Substitutions in a minibinder against Protein MIX23

The target is Protein MIX23 from Polyphaga.

Target sequence: MENTLQCADFSLFEEMLKNMRRMDDLIINTLNTVIPTDSFHPDGKAACLDLKKQLDDSYTKREDALKHCITVTTNDVRKLKASRENDSNNLQLLKQLKAEQTKLKMLRVELGAEELIKERTTKVFNERCRKYLSGISLP

Starting binder sequence: MTLDEVLEEARRALPDQPAFVRKIERLINDIFEWARRIAEENAGDSPNGGAGAARDFAQLERRASPKLLKIIADAQ

Predicted complex (target, then binder):
Amino acid sequence: MENTLQCADFSLFEEMLKNMRRMDDLIINTLNTVIPTDSFHPDGKAACLDLKKQLDDSYTKREDALKHCITVTTNDVRKLKASRENDSNNLQLLKQLKAEQTKLKMLRVELGAEELIKERTTKVFNERCRKYLSGISLP
Amino acid sequence: MTLDEVLEEARRALPDQPAFVRKIERLINDIFEWARRIAEENAGDSPNGGAGAARDFAQLERRASPKLLKIIADAQ
């Protein structure tokens, strides 16, 4: 999955982001189910490594999509501001500029939320997997 | 629910996670700072910039608060 998500349709972008965040919840639920405390799980290391990769890939995908969309939206704001200098009485351009500025602020909130989600997810992963991953660098 | 009320909820719900609550507080403070910068920018461009800035902040707050509340609930 690349940064090919549709920034132009922000409602679609938000819905997809919500779905991707739900996948993190499913991965954590799997972790809690497969790696219980004080259990006989000789395959625990392999499960932890696989789930770590899934969590990392999921976060990277969301972070990349958000950063890409912030870049696109920032450029669109710049272009609209320039167009308004040549057409300052155009109410349609003003409406478009305000909409893009709102979109940009919401994207920044979403990126900040991603950092909080990663903090929570990393804590849960480390609590369940630390005993299986000694000698592997963990964040 | 206001962002100040969200922060109070974080403190109430997560008494054993002060570092995480500080990170939530930091994001909330960033949101206030973003609103302040926009208000300053719009005051230079428009006679009704103050009223517009308040509406923009209220919209941002209405969209941000539920997301933060979910994060707080998931962290309990």
């Amino acid at each position: 999955m690349e940064n090919t998500l549709q920034c132009a349709d922000f409602s679609l972008f938000e819905e997809m982001l919500k779905n991707m965040r739900r996948m993190d919840d499913l991965i954590i639920n799997t972790l809690n189910t497969v790696i219980p405390t004080d259990s006989f799980h000789p395959d625990g290391k392999a499960a932890c490594l696989d789930l770590k990769k899934q969590l990392d890939d999921s976060y990277t995908k969301r972070e990349d999509a958000l950063k890409h969309c912030i870049t696109v939206t920032t450029n669109d704001v710049r272009k609209l501001k320039a167009s308004r200098e040549n057409d300052s009485n155009n109410l349609q351009l003003l409406k478009q500029l305000k909409a893009e500025q709102t979109k940009l602020k919401m994207l920044r909130v979403e990126l900040g939320a991603e950092e909080l989600i990663k903090e929570r997810t990393t804590k849960v992963f480390n609590e369940r997997c630390r005993k299986y991953l000694s000698g592997i660098s963990l964040p | 629910m206001t962002l100040d009320e969200v922060l109070e909820e974080a403190r109430r719900a997560l008494p054993d996670q002060p570092a995480f609550v500080r990170k939530i507080e930091r994001l909330i403070n960033d949101i206030f700072e973003w609103a302040r910068r926009i208000a300053e920018e719009n005051a230079g461009d428009s006679p009704n910039g103050g009223a517009g800035a308040a509406r923009d902040f209220a919209q941002l707050e209405r969209r941000a608060s539920p997301k933060l509340l979910k994060i707080i609930a998931d962290a309990q």

All structures and binding outcomes described here are computed predictions rather than measurements.

1. Q: Ile24, in helix 2 of the binder, rests against target Leu116. What is the predicted binding consequence of Ile24Lys? A: Greatly reduced binding compared with the starting design. The variant has no reliable placement on the target, probably because a charged side chain is poorly suited to covering a nonpolar leucine.

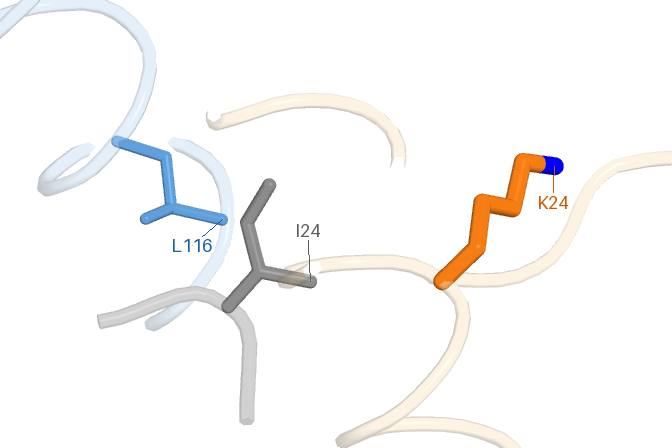
Ile24Lys overlaid on the earlier pose near target Leu116, with the old side chain in gray, the new one in orange and the target residue in blue. In every panel, a dashed line is a polar contact in that particular model; the description keeps to bonds found in a majority of the models.

2. Q: Does Ile24Val, at the same contact with target Leu116, raise, lower or preserve predicted binding? A: It roughly preserves it. Valine still lies against target Leu116, which suggests that nonpolar character matters more here than one extra carbon. Ile24 stays in the binder.

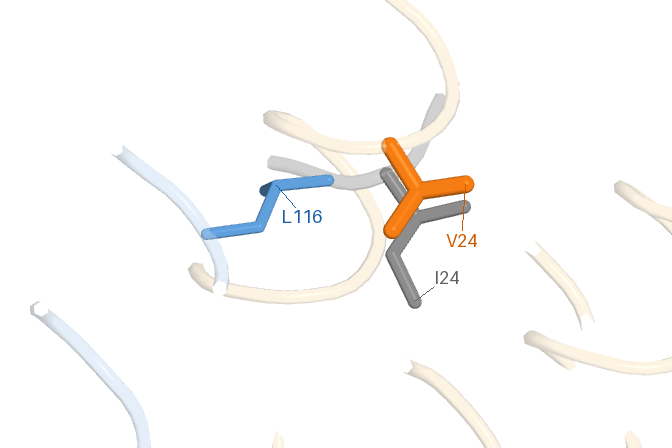
Ile24Val beside target Leu116.

3. Q: Binder Lys23, in helix 2, lies against target Glu119 and forms a salt bridge with it. Say we introduce Lys23Thr: is the prediction a gain, a loss or no real change in binding? A: A large loss. The modelled complex becomes uncertain. Threonine is short and uncharged, so it cannot replace the salt bridge, and its branching close to the backbone may also weaken the helix.

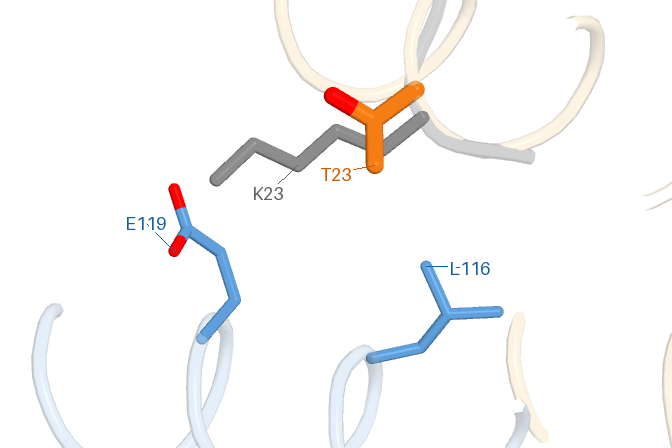
Lys23Thr overlaid on the earlier pose, with target Leu116 and Glu119.

4. Q: Binder Leu27, in helix 2, sits over target Gly112. Is the binder expected to bind better with Leu27Gln? A: No, worse. It docks in a different way, with Gln27 hydrogen bonding to target Arg21. Glycine leaves a shallow hollow on a helix surface, and leucine probably fills this one better than a polar amide that needs a hydrogen bonding partner.

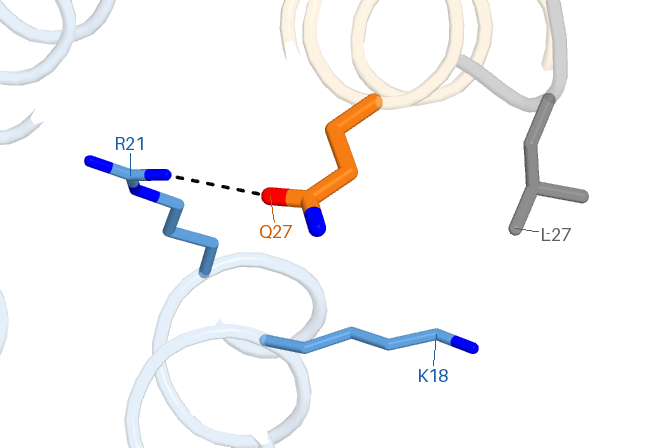
Leu27Gln with target Lys18 and Arg21, the earlier binder overlaid on the variant's pose.

5. Q: Binder Arg63, in helix 3, makes a salt bridge with target Glu14 and touches target Met106. A colleague thinks Arg63Phe would bind more poorly. Does the prediction agree? A: No, it is predicted to bind more strongly, and this becomes the best design so far. Phe63 nestles among target Phe10, Glu14, Met106, Val109 and Glu110. The binder shifts, losing the packing of its Phe20 with target Glu119 and of its Asp74 with target Arg120. Filling this partly nonpolar pocket with a ring appears to outweigh both those contacts and the salt bridge.

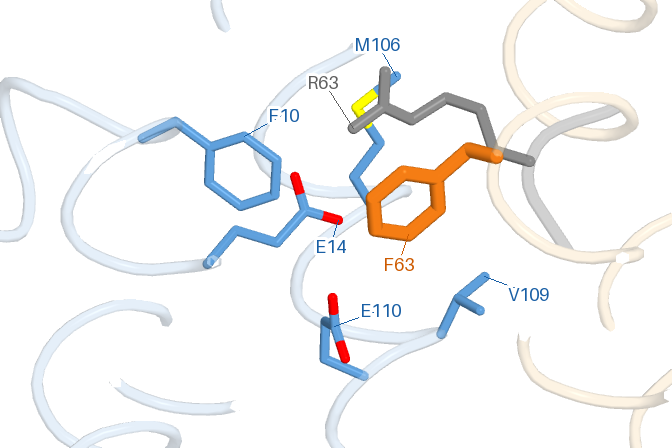
Arg63Phe with target Phe10, Glu14, Met106, Val109 and Glu110.

6. Q: Binder Leu68, in helix 3, only grazes target Leu116. Were the binder to carry Leu68Ala, how would it fare against the best design so far? A: Far worse in the prediction, with no dependable binding arrangement. So light a contact hardly explains this. Leucine may instead support the packing between the binder's own helices, where alanine would leave a gap.

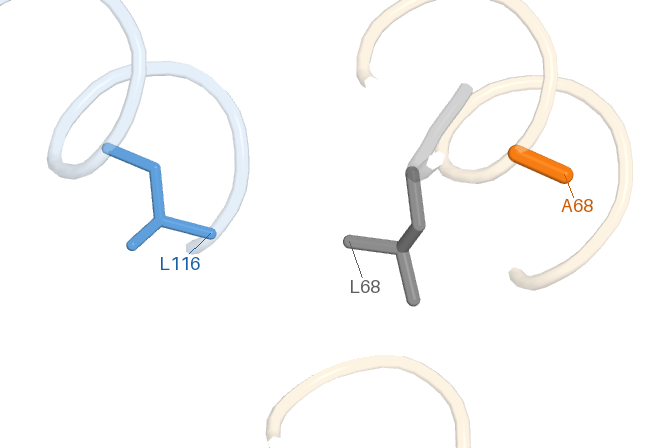
Leu68Ala overlaid on the earlier pose, with target Leu116.

7. Q: Binder Ala75, at the end of helix 3, rests against target Arg120. How would you summarise the predicted effect of Ala75Pro? A: Sharply reduced binding. Pro75 keeps only a faint contact with target Arg120. Proline lacks the backbone hydrogen used in helical hydrogen bonds, so it may distort the last turn of the helix where it meets the target.

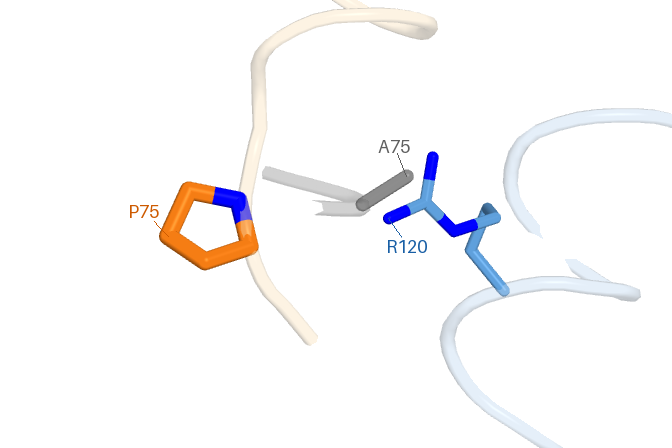
Ala75Pro beside target Arg120.

8. Q: Gln17, in a binder loop, brushes target Arg120. Does Gln17His raise, lower or preserve modelled binding? A: It lowers it greatly. The binder adopts another orientation, with His17 against target Thr102 and Met106, several helical turns from the original contact. The loss of that slight contact does not account for the result, although the ring may alter the shape of the loop.

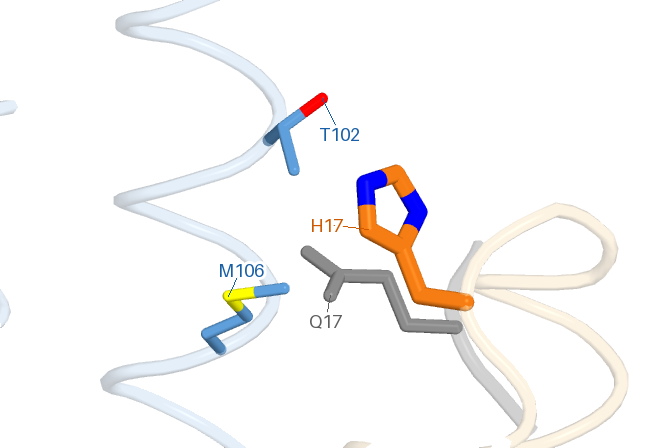
Gln17His with target Thr102 and Met106, the earlier binder overlaid on the variant's pose.

9. Q: Binder Asp45, at the end of helix 2, forms a salt bridge with target Arg84. Say we make Asp45Leu: gain, loss or no real change? A: A predicted gain, and the substitution is carried forward with Arg63Phe. Leu45 only skims target Arg84 and Leu94. Farther away, binder Phe20 regains its packing with target Glu119, as does binder Asp74 with target Arg120. The local contacts do not explain the gain, but leucine favors helices more than aspartate does and may help helix 2 settle along the target.

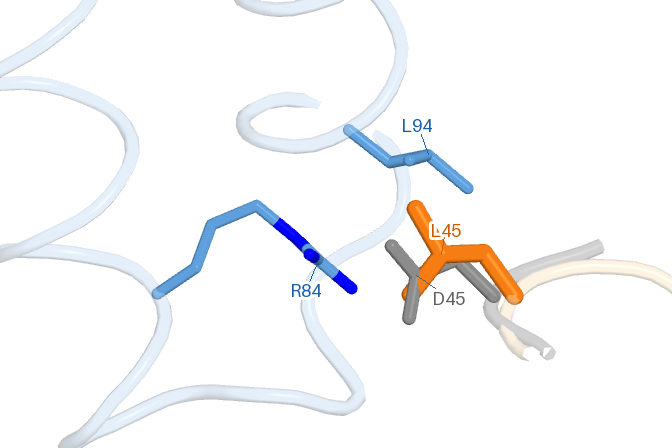
Asp45Leu with target Arg84 and Leu94.

10. Q: Binder Lys67, in helix 3, forms salt bridges with target Glu14 and Glu110 and lies against the latter. Is binding predicted to be better with Lys67Arg? A: No, far worse. Arg67 finds no consistent partner on the target. The binder shifts, its Trp34 leaves target Val109, and its Lys70 loses a salt bridge with target Asp25. Since the charge is unchanged, the likely cause is shape: the broad tip of arginine may not fit where lysine reaches both glutamates.

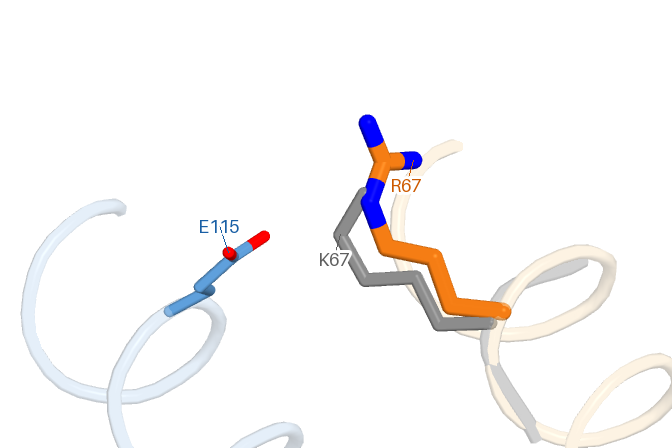
Lys67Arg with target Glu115, the earlier binder overlaid on the variant's pose.

11. Q: Binder Ile38, in helix 2, leans on target Gln101 and Lys105. My colleague expects Ile38Asp to bind more poorly than the best design so far. Is that so? A: No, predicted binding is far stronger, and the substitution is kept. Asp38 stays against target Gln101 and adds a salt bridge with target Lys105. New hydrogen bonds join binder Asn42 to target Gln101, binder Ser46 to target Arg84, and the backbone of binder Gly49 to target Lys98. Binder Glu41 gives up a hydrogen bond to target Gln101, and binder Asp74 its packing with target Arg120. An acid probably suits this polar, positively charged stretch and helps seat the nearby binder loop.

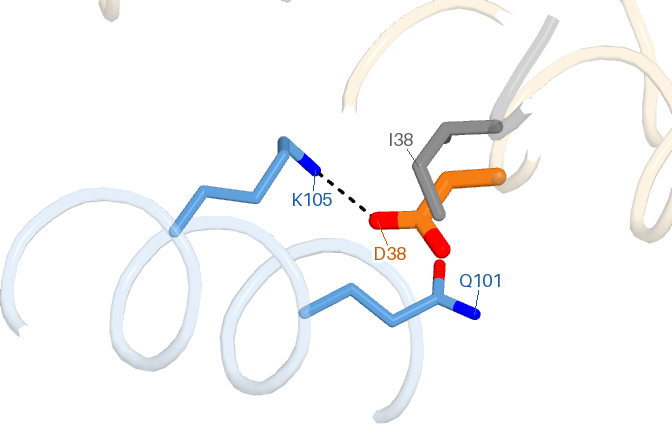
Ile38Asp with target Gln101 and Lys105.

12. Q: Binder Ala35, in helix 2, is just within reach of target Lys105. How would a variant carrying Ala35Ser fare? A: It is predicted to be on par with the best design so far, and is not adopted. Serine makes the same marginal contact, so its hydroxyl seems to be tolerated without finding a useful partner.

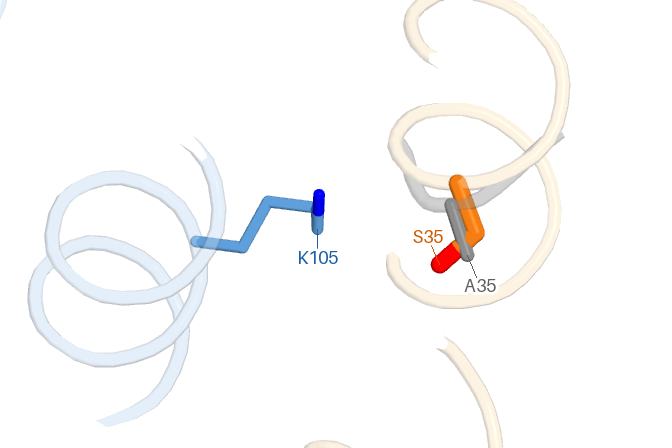
Ala35Ser beside target Lys105.

13. Q: Binder Glu41, in helix 2, pairs with target Lys81 in a salt bridge. What is the computed consequence of Glu41Ala? A: Reduced binding. Alanine makes no lasting target contact, and the binder shifts. Its loop loses the hydrogen bonds from Ser46 to target Arg84 and from the Gly49 and Ala51 backbone to target Lys98. The salt bridge probably helps hold this end of the interface in register.

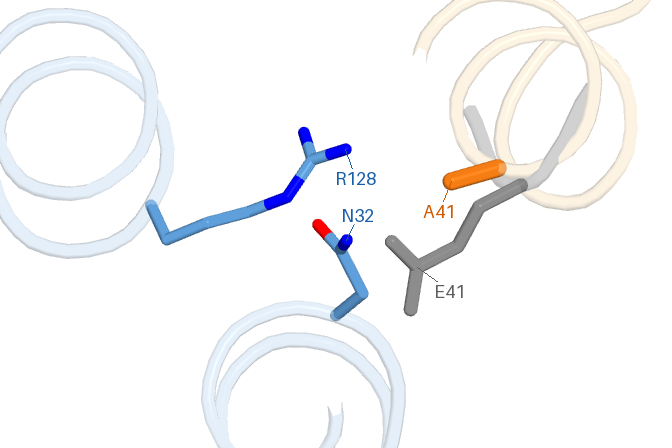
Glu41Ala with target Asn32 and Arg128, the earlier binder overlaid on the variant's pose.

14. Q: Ser46, in that binder loop, hydrogen bonds to target Arg84. Is Ser46Thr expected to raise, lower or preserve binding? A: To preserve it, more or less, and serine stays. Thr46 lacks the hydrogen bond and lightly touches target Arg84, Ser88 and Leu94. Either this one bond contributes little, or the faint new contacts make up for it.

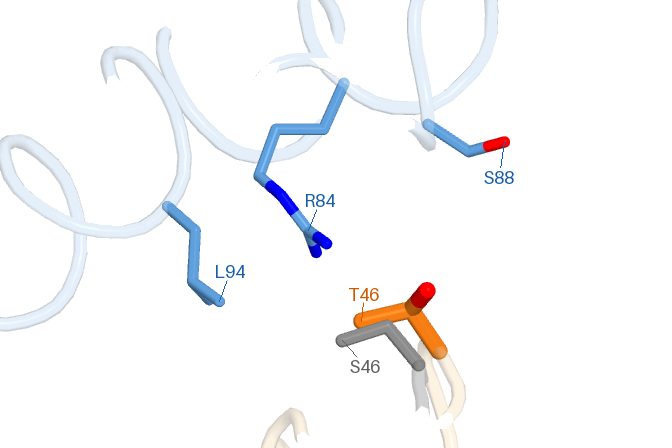
Ser46Thr with target Arg84, Ser88 and Leu94.

15. Q: Binder Lys70, in helix 3, now makes only glancing contact with target Asp25. Suppose we introduce Lys70Tyr: gain, loss or no real change? A: No real change in predicted binding, so it is not carried forward. Tyr70 meets target Asp25 just as lightly, while binder Asp74 gains a salt bridge with target Arg120. The position appears peripheral enough to accept quite different side chains.

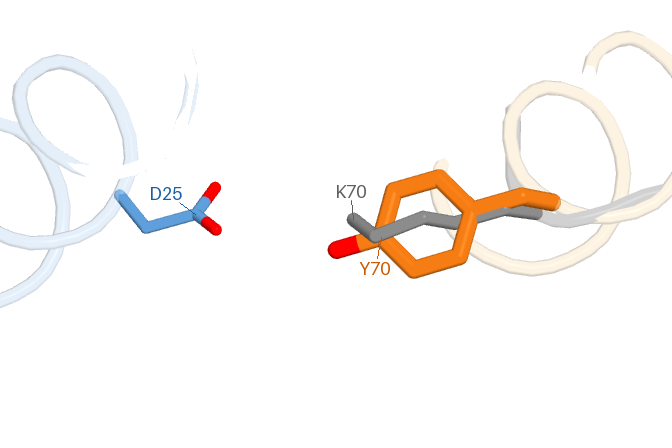
Lys70Tyr beside target Asp25.

16. Q: Binder Phe20, in helix 2, covers target Leu116 and Glu119. Does the modelled binder bind better with Phe20Lys? A: No, about the same, and Phe20 remains. Lys20 forms a salt bridge with target Glu119, and binder Asp74 settles against target Arg120. Meanwhile, binder Trp34 loses its packing with target Val109, as does binder Ile71 with target Ile117. The new interactions seem to balance the lost nonpolar contact.

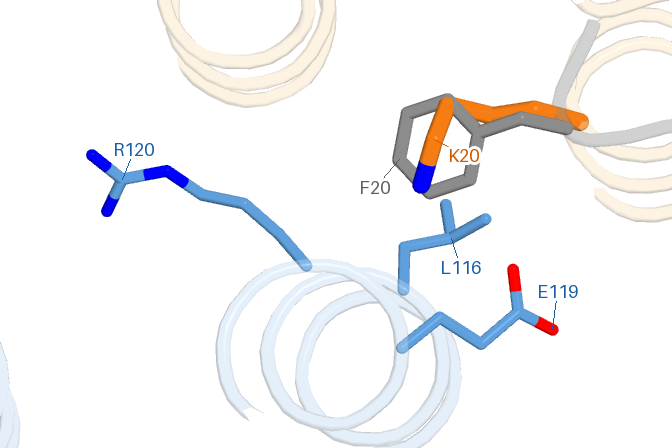
Phe20Lys with target Leu116, Glu119 and Arg120.

17. Q: Binder Asp38 touches target Gln101 and forms a salt bridge with target Lys105. My colleague suspects that Asp38Glu would weaken binding. Would it? A: No, predicted binding is comparable, and Asp38 is retained. Glu38 keeps both interactions and also lies along target Lys105, which loses its contact with binder Trp34. Binder Leu45 gains packing with target Lys81. Negative charge seems to matter more here than side chain length.

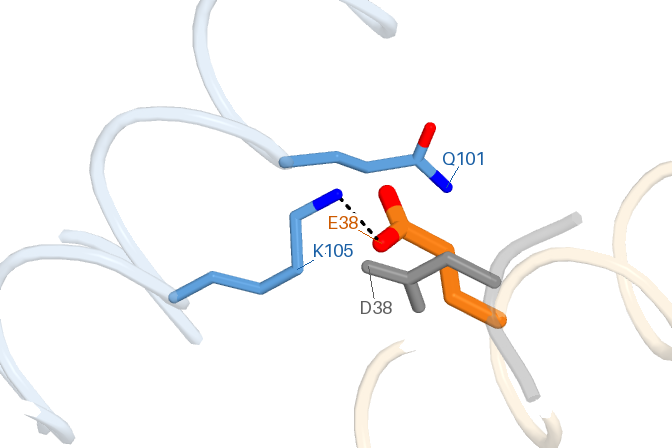
Asp38Glu with target Gln101 and Lys105.

18. Q: Binder Gln17, in its loop, now just reaches target Lys123. Were the binder to carry Gln17Tyr, how would it compare with the best design so far? A: It is predicted to fare far worse, and no well-defined complex emerges. Direct contacts again offer little explanation. Both histidine and tyrosine do badly here, which suggests that the loop accommodates aromatic rings poorly.

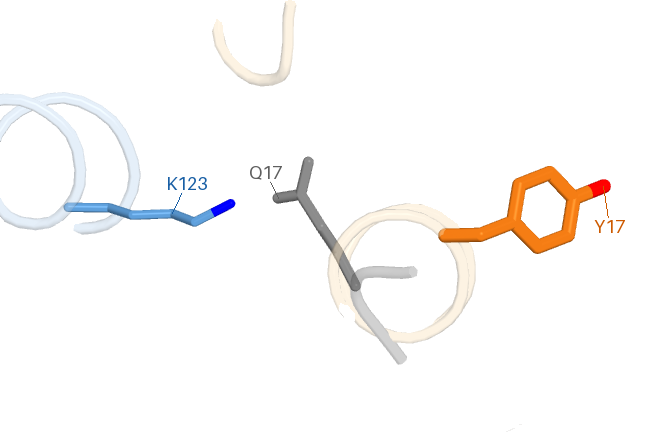
Gln17Tyr overlaid on the earlier pose, with target Lys123.

The best design overall carries Ile38Asp+Asp45Leu+Arg63Phe. It is predicted to bind far better than the starting design, and its interface is modelled with confidence.

Final binder sequence: MTLDEVLEEARRALPDQPAFVRKIERLINDIFEWARRDAEENAGLSPNGGAGAARDFAQLERFASPKLLKIIADAQ

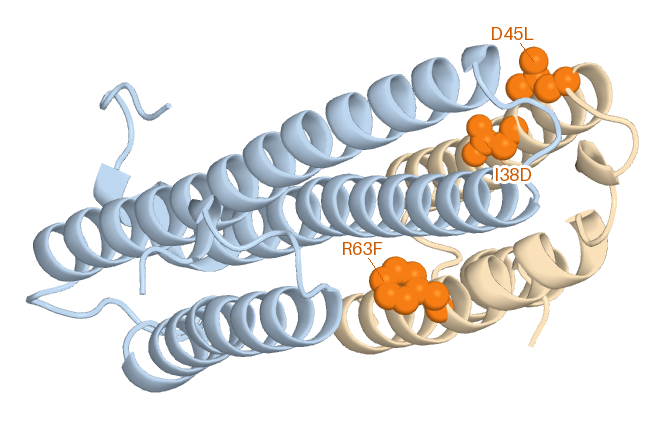
The whole final complex, with the target in pale blue, the binder in pale orange and the side chains of Ile38Asp+Asp45Leu+Arg63Phe as orange spheres.

For this target, the predictions favor a nonpolar center flanked by matched charges. Binder Ile24, Leu27, Ile31, Trp34 and Ile71 cover the target helix face formed by Val109, Gly112, Ala113, Leu116 and Ile117, with valine serving about equally well at binder position 24. Phenylalanine at binder position 63 extends that surface into the pocket by target Phe10 and Met106. Acidic side chains are favored at binder positions 38 and 41, facing target Lys105 and Lys81. Lysine is favored at binder position 23, facing target Glu119, and at 67, facing target Glu14 and Glu110. Leucine is preferred to aspartate at binder position 45, while positions 20, 35, 46 and 70 each tolerate the one alternative tried.

The predictions disfavor lysine at binder position 24, glutamine at 27, removal of the salt bridges at 23 or 41, and even the conservative change to arginine at 67. They also argue against shrinking binder Leu68 to alanine, placing proline at 75 or putting an aromatic ring at 17. These three positions have little contact with the target, but may maintain the shape that presents the rest of the interface.